Substitutions in an antibody Fv against a DsbD N-terminal domain protein

The target is the thiol:disulfide interchange protein DsbD N-terminal domain-containing protein from Polyangiaceae.

Target sequence: MNHAPSHWNRLSPLALAALTLAAAAGCTPSEAATPPAAEAESAAAPAKGPKVDTETYVMEMKPTKKYKAGQEDTVEVTLIPKAPYHINDKYPIKFKPTDPAPDGIKYTKAVLKKEDGAVDDKKAVFKVPFVAAKAGQAKVSGVLYMSVCSDANCIMDKQELEANVDVE

Starting Fv, with the heavy chain (HC) and light chain (LC) each numbered sequentially: VH: EVQLVESGAEVKKPGSSVKVSCKASGGTFNKPDISWVRQAPGQGLEWMGRINLYNGKTRYAQKFQGRVTITADESTSTAYMELSSLRSEDTAVYYCARGPPGEDFPSLAYWGQGTTVTVSS VL: QSALTQPASVSGSLGQSVTISCTGTSSNIGGGFSVSWYQQHPGKAPNLMIYDDTRASGVSNRFSGSKSGNTASLTISGLQAEDEADYYCSSIDIETDTVFGGGTKLTVL

Co-folded model of the target and the binder:
Amino acid sequence: MNHAPSHWNRLSPLALAALTLAAAAGCTPSEAATPPAAEAESAAAPAKGPKVDTETYVMEMKPTKKYKAGQEDTVEVTLIPKAPYHINDKYPIKFKPTDPAPDGIKYTKAVLKKEDGAVDDKKAVFKVPFVAAKAGQAKVSGVLYMSVCSDANCIMDKQELEANVDVE
Amino acid sequence: EVQLVESGAEVKKPGSSVKVSCKASGGTFNKPDISWVRQAPGQGLEWMGRINLYNGKTRYAQKFQGRVTITADESTSTAYMELSSLRSEDTAVYYCARGPPGEDFPSLAYWGQGTTVTVSS
Amino acid sequence: QSALTQPASVSGSLGQSVTISCTGTSSNIGGGFSVSWYQQHPGKAPNLMIYDDTRASGVSNRFSGSKSGNTASLTISGLQAEDEADYYCSSIDIETDTVFGGGTKLTVL
């Protein structure tokens, strides 16, 4: 079975210093000064897509229709744990739409909490309200904060989701 | 019963690094997150970061981002915390801690005995 | 400053009750995140006492926890000499992960 390359072998962020044969000393402080930000950011950036599929859960943002400009409607965000994991009912699950919203998109709830969704131990569903100002394609995005547990351990995660919506 | 045993006290010079170990026994090592918490003399508790033992993912407090590295070795049931570019204000007791298996996240039910790290010139 | 605010000290006489407050924000306690309480005697590691309103194994029923809005409270009734210690609250902040209060020294008179 192929595991993803193990996170267990991470030394330091600069131990990308594997790159670093020379390690180290050759790594300039200005580079290490965190700010080759764009490139470090892109290397560290999780998939910015509609779906995140891990060993312990799947989450997805899904447009449900062609939308109409100017009309409030919803995009669906789901979280499904993979057995033997279940949704941690002691974690206050939240979805936060991107703030500030991009031009042409308005989110009418700043945060969706557990009571704003259909949440049980096997599935969470949020219907995220938004308005698209113009016809065409637009992007809807936000961060899902969640936890899933098995009898053995809990995982607490946050993941950015982004979907293209068709607006007419 | 879970026990966490940390490595011995260390005296370090400014600019150096320290690596503290935390060996788990009496339970499964690949279970709840291992957190590292420090306490400077006369001060409160300060969370440094944690490692998820299932997937190896880490989270670090912003204050320590770029200086702290938390790792784990399942073959020896040992977690490690390395803090680099030490300064005198890093003088503290360093604890490892974890929650009970499969429950009450994010409580820290089990604590190591603490490792004193002294940073002086 | 600590993300969670506790009084620096509280005191009470033997047999009385005291309450230690822990105030956060909507990004942590007020957002619904659980609160843990730790007792620490001098020279010792912290010891988990309470997780929300649940006592850790072996903890006396003289200790109880509650929370409302942004504030959690630890109440210790029937104060005894061994209750004299430092007490810390902790929670999860949705942005910065684990946070601790600054600690409260309890003196038993």

All structures and effects described here come from computation, and none has been measured by experiment.

Step 1. Predicted affinity for the target after HC R50L is sharply reduced. In the starting design, this CDR-H2 arginine only grazes target M156, yet with leucine the Fv can no longer be placed reliably on the target. So slight a contact does not explain the loss. The arginine may help organize the neighboring binder loops in a way that a shorter, uncharged side chain cannot. The starting design remains the parent sequence.

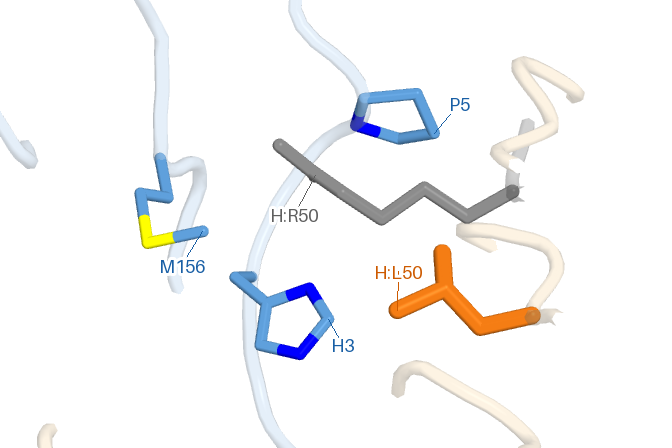
HC R50L, with the old side chain in gray, the new one in orange and target H3, P5 and M156 in blue. Dashes in these pictures mark polar contacts in a single prediction; the text follows the consensus of the predictions, so the two can differ.

Step 2. Where HC K31P is made, the binder's computed affinity falls steeply. The lysine sits in CDR-H1, in faint contact with target A152 and N153, and the proline variant has no dependable binding mode. Proline restricts the backbone and removes an amide hydrogen, so a distorted loop is a likelier cause than the loss of those contacts. HC K31 stays.

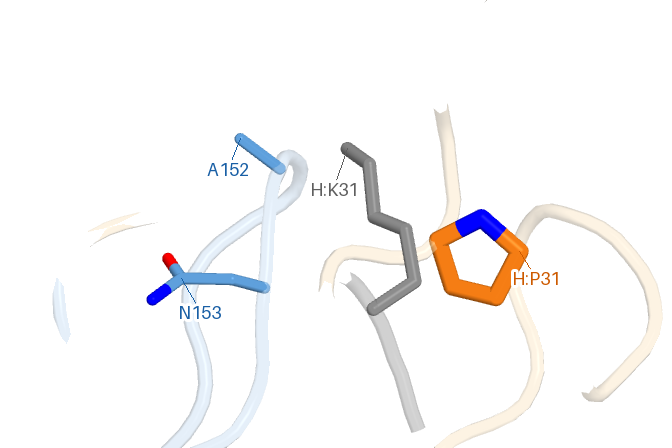
HC K31P beside target A152 and N153.

Step 3. As a variant of the parent sequence, HC D104W is predicted to be a much stronger binder. The CDR-H3 aspartate forms a salt bridge with target K90, whereas tryptophan lies against target Y91 and C154. The pose adjusts: HC N52 gains a hydrogen bond to the backbone of target C154, LC E95 settles against target Y145, and HC F105 loses its packing with target C154. Covering an aromatic and a sulfur-containing side chain with a broad ring appears to be worth more than the charge pair, which has to compete with water. HC D104W enters the parent sequence.

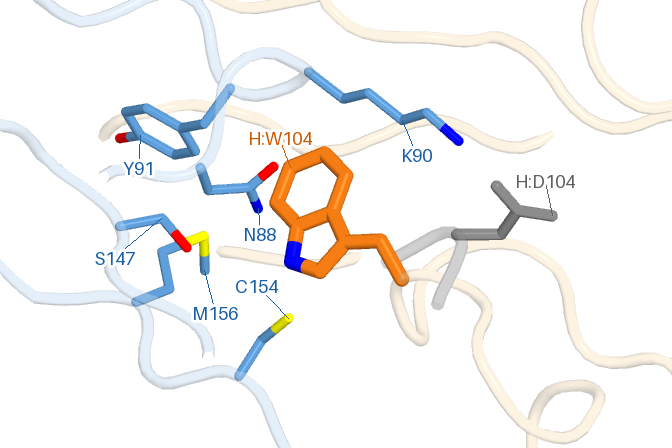
HC D104W among target N88, K90, Y91, S147, C154 and M156.

Step 4. LC D97A is tried; binding to the target drops sharply, per model. The CDR-L3 aspartate makes only marginal contact with target M156, but the alanine variant yields no trustworthy complex. The target contacts do not account for this. One possibility is that the carboxylate supports the binding site through polar interactions within the Fv. The substitution is discarded.

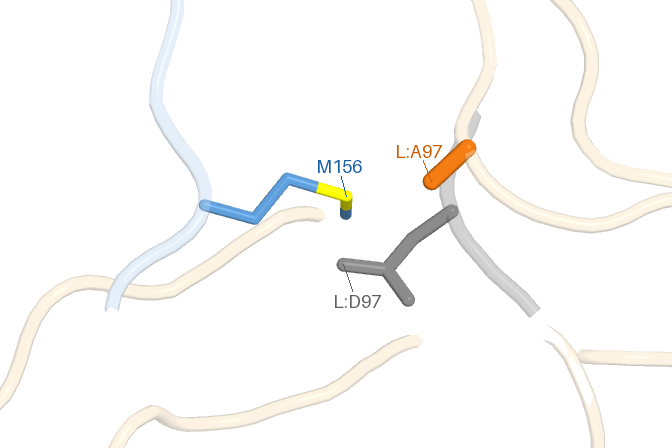
LC D97A next to target M156.

Step 5. Modelled affinity after HC Y54F is essentially unchanged. In the parent sequence this CDR-H2 tyrosine rests against target N153, and phenylalanine does the same from a shifted pose. The ring seems to provide the contact, with little help from the hydroxyl. The parent sequence keeps tyrosine.

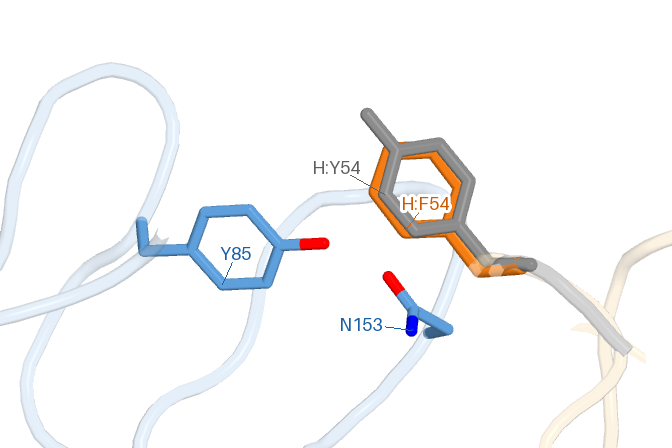
HC Y54F with target Y85 and N153, the old binder overlaid on the new pose.

Step 6. Where LC D97W is made, predicted affinity declines steeply. Tryptophan offers far more surface than the aspartate that skims target M156, but no credible docking results. Both a small and a large nonpolar replacement fare badly at this CDR-L3 position, which suggests a need for the aspartate's charge or hydrogen bonding. LC D97 is retained.

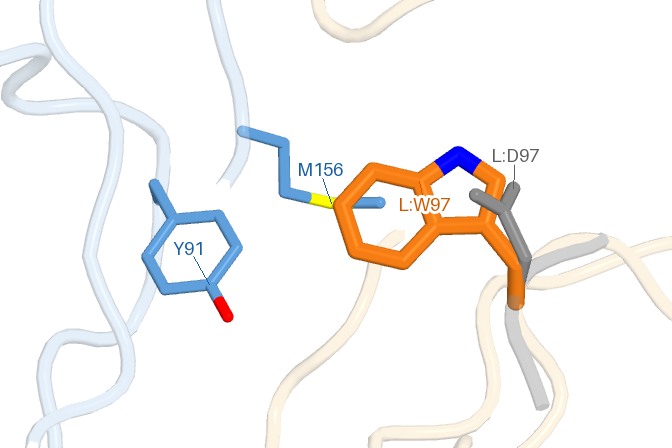
LC D97W near target Y91 and M156, the variant overlaid on the parent's pose.

Step 7. As a variant of the parent sequence, LC E95W is expected to be a far weaker binder. This CDR-L3 glutamate lies against target Y145, hydrogen bonds to it and forms a salt bridge with target K158. With tryptophan, the binder's position becomes uncertain. An indole cannot stand in for a carboxylate in those polar interactions, and its bulk may also fit poorly. The glutamate stays.

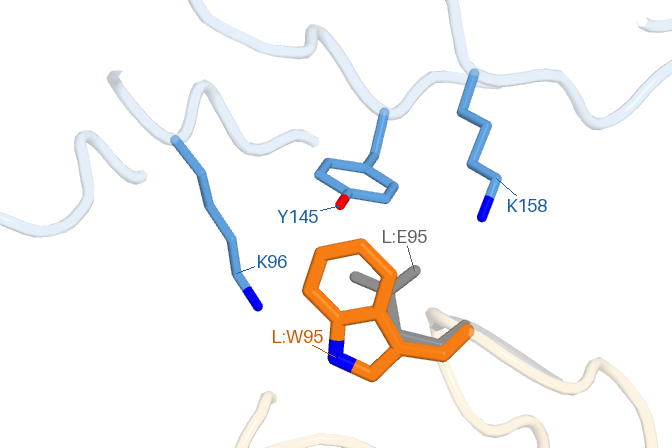
LC E95W with target K96, Y145 and K158, the variant overlaid on the parent's pose.

Step 8. LC G31R is tried; modelled binding drops by a wide margin. The CDR-L1 glycine uses its backbone to hydrogen bond with target K94, and the arginine variant finds no well-defined placement. Target K94 and K96 are both close, so repulsion from an added positive charge is a plausible cause. The parent sequence is unchanged.

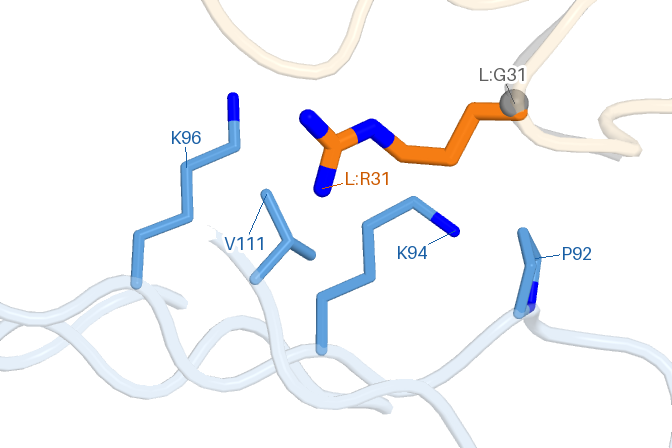
LC G31R with target P92, K94, K96 and V111, the variant overlaid on the parent's pose.

Step 9. Computed affinity after LC I92L is reduced. Isoleucine in CDR-L3 packs against target M156, while leucine only just reaches it and the pose shifts. The two side chains are alike in size and hydrophobicity, so the difference probably lies in shape, with the beta-branched one fitting the methionine better. LC I92 is kept.

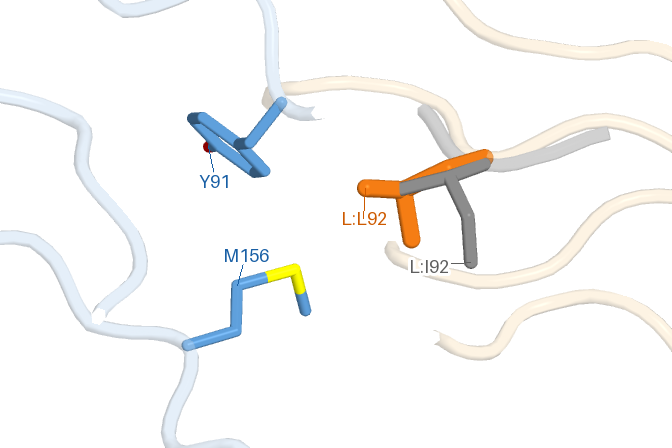
LC I92L beside target Y91 and M156.

Step 10. Where LC F33I is made, the binder's predicted affinity falls a long way. The CDR-L1 phenylalanine sits against target Y91 and P92, and isoleucine leaves the complex without a reliable arrangement. A flat aromatic face pairs well with tyrosine and proline rings, and a shorter, branched side chain apparently cannot replace it. Phenylalanine remains.

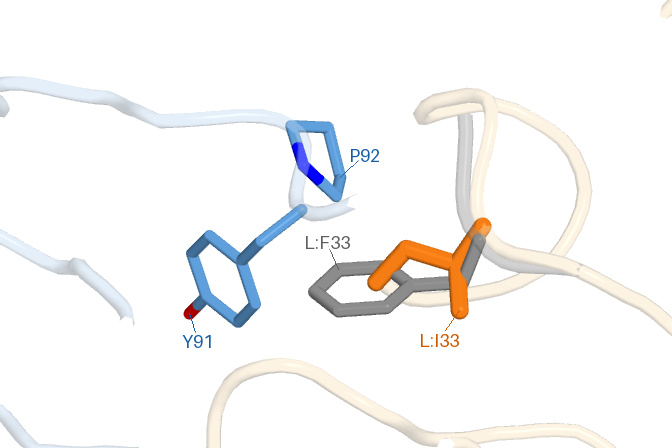
LC F33I with target Y91 and P92, the variant overlaid on the parent's pose.

Step 11. As a variant of the parent sequence, HC W104M is a weaker binder in the prediction. Tryptophan covers target Y91 and C154, whereas methionine holds no consistent contact and the Fv adopts a different pose. Taken with the aspartate result, this suggests that the CDR-H3 site rewards a large, rigid ring more than hydrophobicity alone. HC W104 stays.

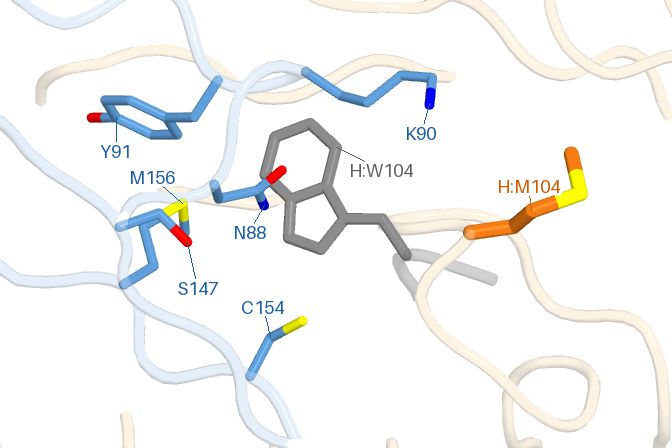
HC W104M among target N88, K90, Y91, S147, C154 and M156.

Step 12. LC G32I is tried; binding drops heavily, per model. This CDR-L1 glycine lightly brushes target P92, and no convincing complex forms with isoleucine. There may be too little room for a branched side chain so close to the target loop, or CDR-L1 may need a backbone conformation that favors glycine. The substitution is not carried forward.

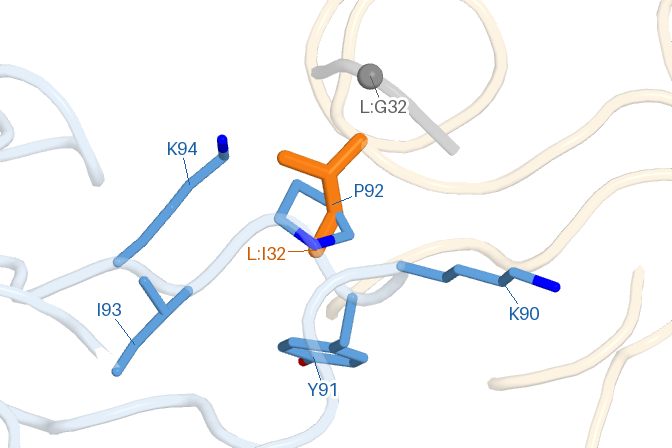
LC G32I along target K90 through K94, the variant overlaid on the parent's pose.

Step 13. Predicted affinity after HC N52D is improved. The CDR-H2 asparagine hydrogen bonds to target N153 and to the backbone of target C154. Aspartate gives up the backbone bond but keeps the bond to target N153 and now packs against that residue. As the pose shifts, HC K31 comes to rest on target D151 and HC Y54 on target A152. The gain may come from this closer seating along target D151 to N153, since the new charge forms no salt bridge with the target. HC N52D joins the parent sequence.

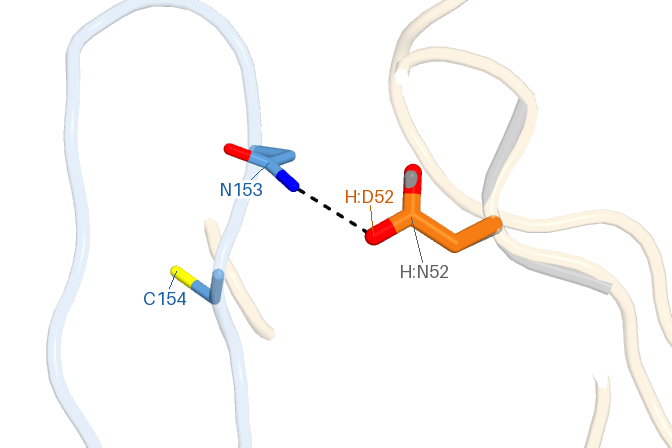
HC N52D with target N153 and C154, the old binder overlaid on the new pose.

Step 14. Where LC G31W is made, the binder's computed affinity climbs. Tryptophan preserves the glycine's backbone hydrogen bond to target K94, adds a hydrogen bond to the backbone of target P92, and spreads over target P92, K94, K96 and Y145. The pose shifts at some cost: LC I94 loses its packing with target K94, and LC E95 loses both its hydrogen bond and its packing with target Y145. The contrast with arginine suggests that this CDR-L1 site accepts bulk of the appropriate kind, since a neutral ring can lie along the lysines' hydrocarbon stems without repelling their tips. LC G31W is carried forward.

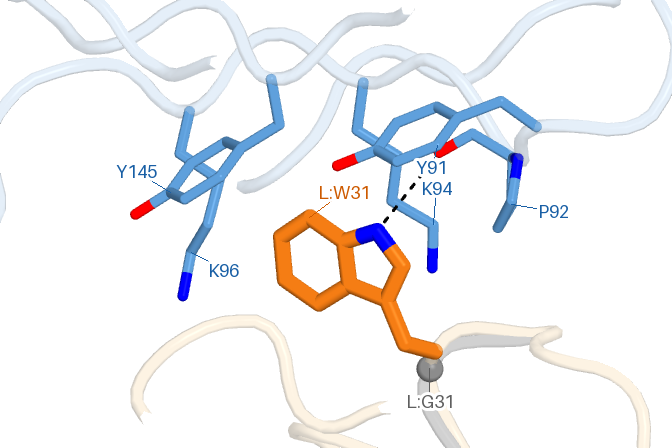
LC G31W with target Y91, P92, K94, K96 and Y145, the old binder overlaid on the new pose.

Step 15. As a variant of the parent sequence, HC Y54H is predicted to be about as effective a binder. Histidine retains the tyrosine's packing with target A152 and N153. In a different pose, it also touches and hydrogen bonds to target N2. These additions bring no clear benefit, perhaps because a residue so near the chain end is mobile. As with phenylalanine, another ring seems sufficient, and tyrosine stays.

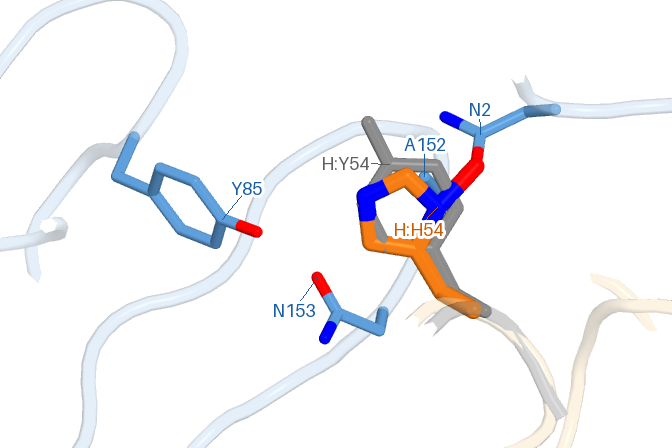
HC Y54H with target N2, Y85, A152 and N153, the old binder overlaid on the new pose.

Step 16. HC R59V is tried; binding holds roughly steady, per model. The CDR-H2 arginine donates a hydrogen bond to the backbone of target M156, while valine has no persistent target contact in the shifted pose. That bond appears to contribute little overall, possibly because fixing a long, flexible side chain offsets its value. The parent sequence retains arginine.

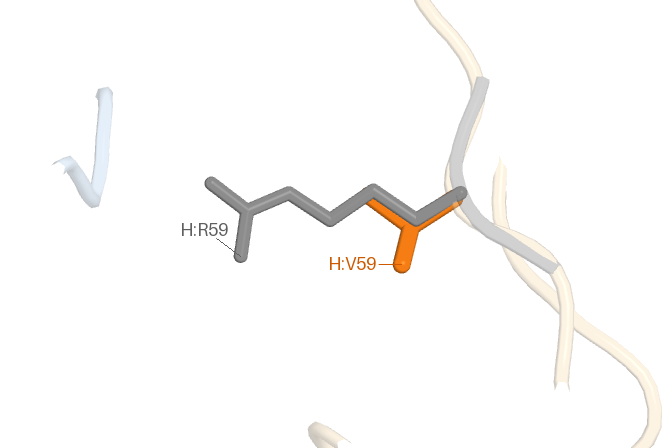
HC R59V, the old binder overlaid on the new pose, with no target residue near enough to draw.

Step 17. Expected affinity after HC N30S is about the same. The CDR-H1 asparagine has a glancing contact with target A152, and serine, after a shift in pose, has similarly faint contacts with target D151 and A152. The position seems peripheral enough for either small polar residue. HC N30 is kept.

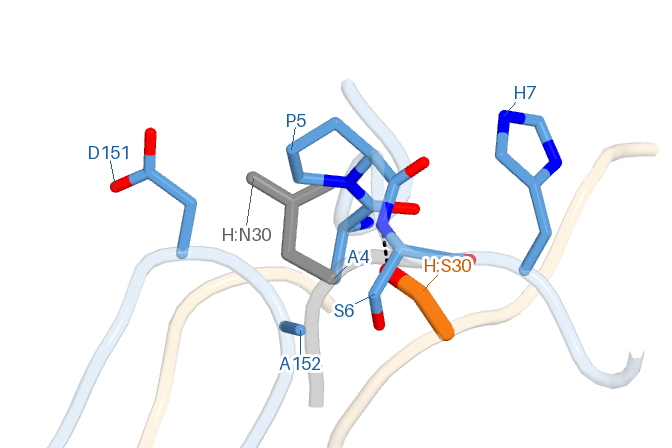
HC N30S with target A4 through H7, D151 and A152, the old binder overlaid on the new pose.

The best design in the series is HC N52D/HC D104W/LC G31W. It is predicted to bind far better than the starting design, and its interface is modelled with confidence.

Final sequence: VH: EVQLVESGAEVKKPGSSVKVSCKASGGTFNKPDISWVRQAPGQGLEWMGRIDLYNGKTRYAQKFQGRVTITADESTSTAYMELSSLRSEDTAVYYCARGPPGEWFPSLAYWGQGTTVTVSS VL: QSALTQPASVSGSLGQSVTISCTGTSSNIGWGFSVSWYQQHPGKAPNLMIYDDTRASGVSNRFSGSKSGNTASLTISGLQAEDEADYYCSSIDIETDTVFGGGTKLTVL

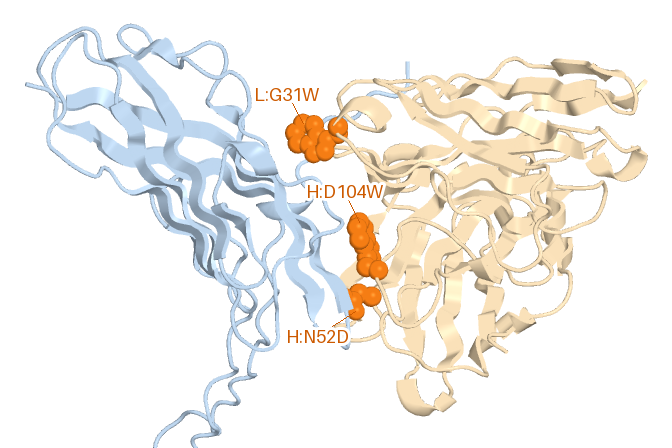
The whole final complex, with the target in pale blue, the binder in pale orange and the side chains that differ from the start as orange spheres.

The predictions favor a binder that covers the target's K90 to P92 loop, its strand residues K94, K96 and Y145, and its stretch from A152 to K158. Aromatic side chains carry much of this interface. Tryptophan at HC 104 spans target K90, Y91, C154 and M156, tryptophan at LC 31 covers target P92, K94, K96 and Y145, and phenylalanine at LC 33 meets target Y91 and P92. Isoleucine is preferred to leucine at LC 92, against target M156.

Acidic residues suit the polar contacts, with HC D52 bonding to target N153 and LC E95 pairing with target K158. In the final complex HC E103 also pairs with target K90, HC F105 lies against that lysine and LC I94 rests on target Y145, although no substitution tests these three. There is latitude at HC 54, where tyrosine, phenylalanine and histidine perform alike, and HC R59V and HC N30S are both tolerated.

The predictions disfavor arginine at LC 31 beside the target's lysines, non-aromatic replacements at HC 104 or LC 33, and tryptophan in place of LC E95. They also favor leaving HC K31, HC R50, LC G32 and LC D97 alone: these residues hardly contact the target when tested, yet every replacement tried causes a large loss of predicted binding.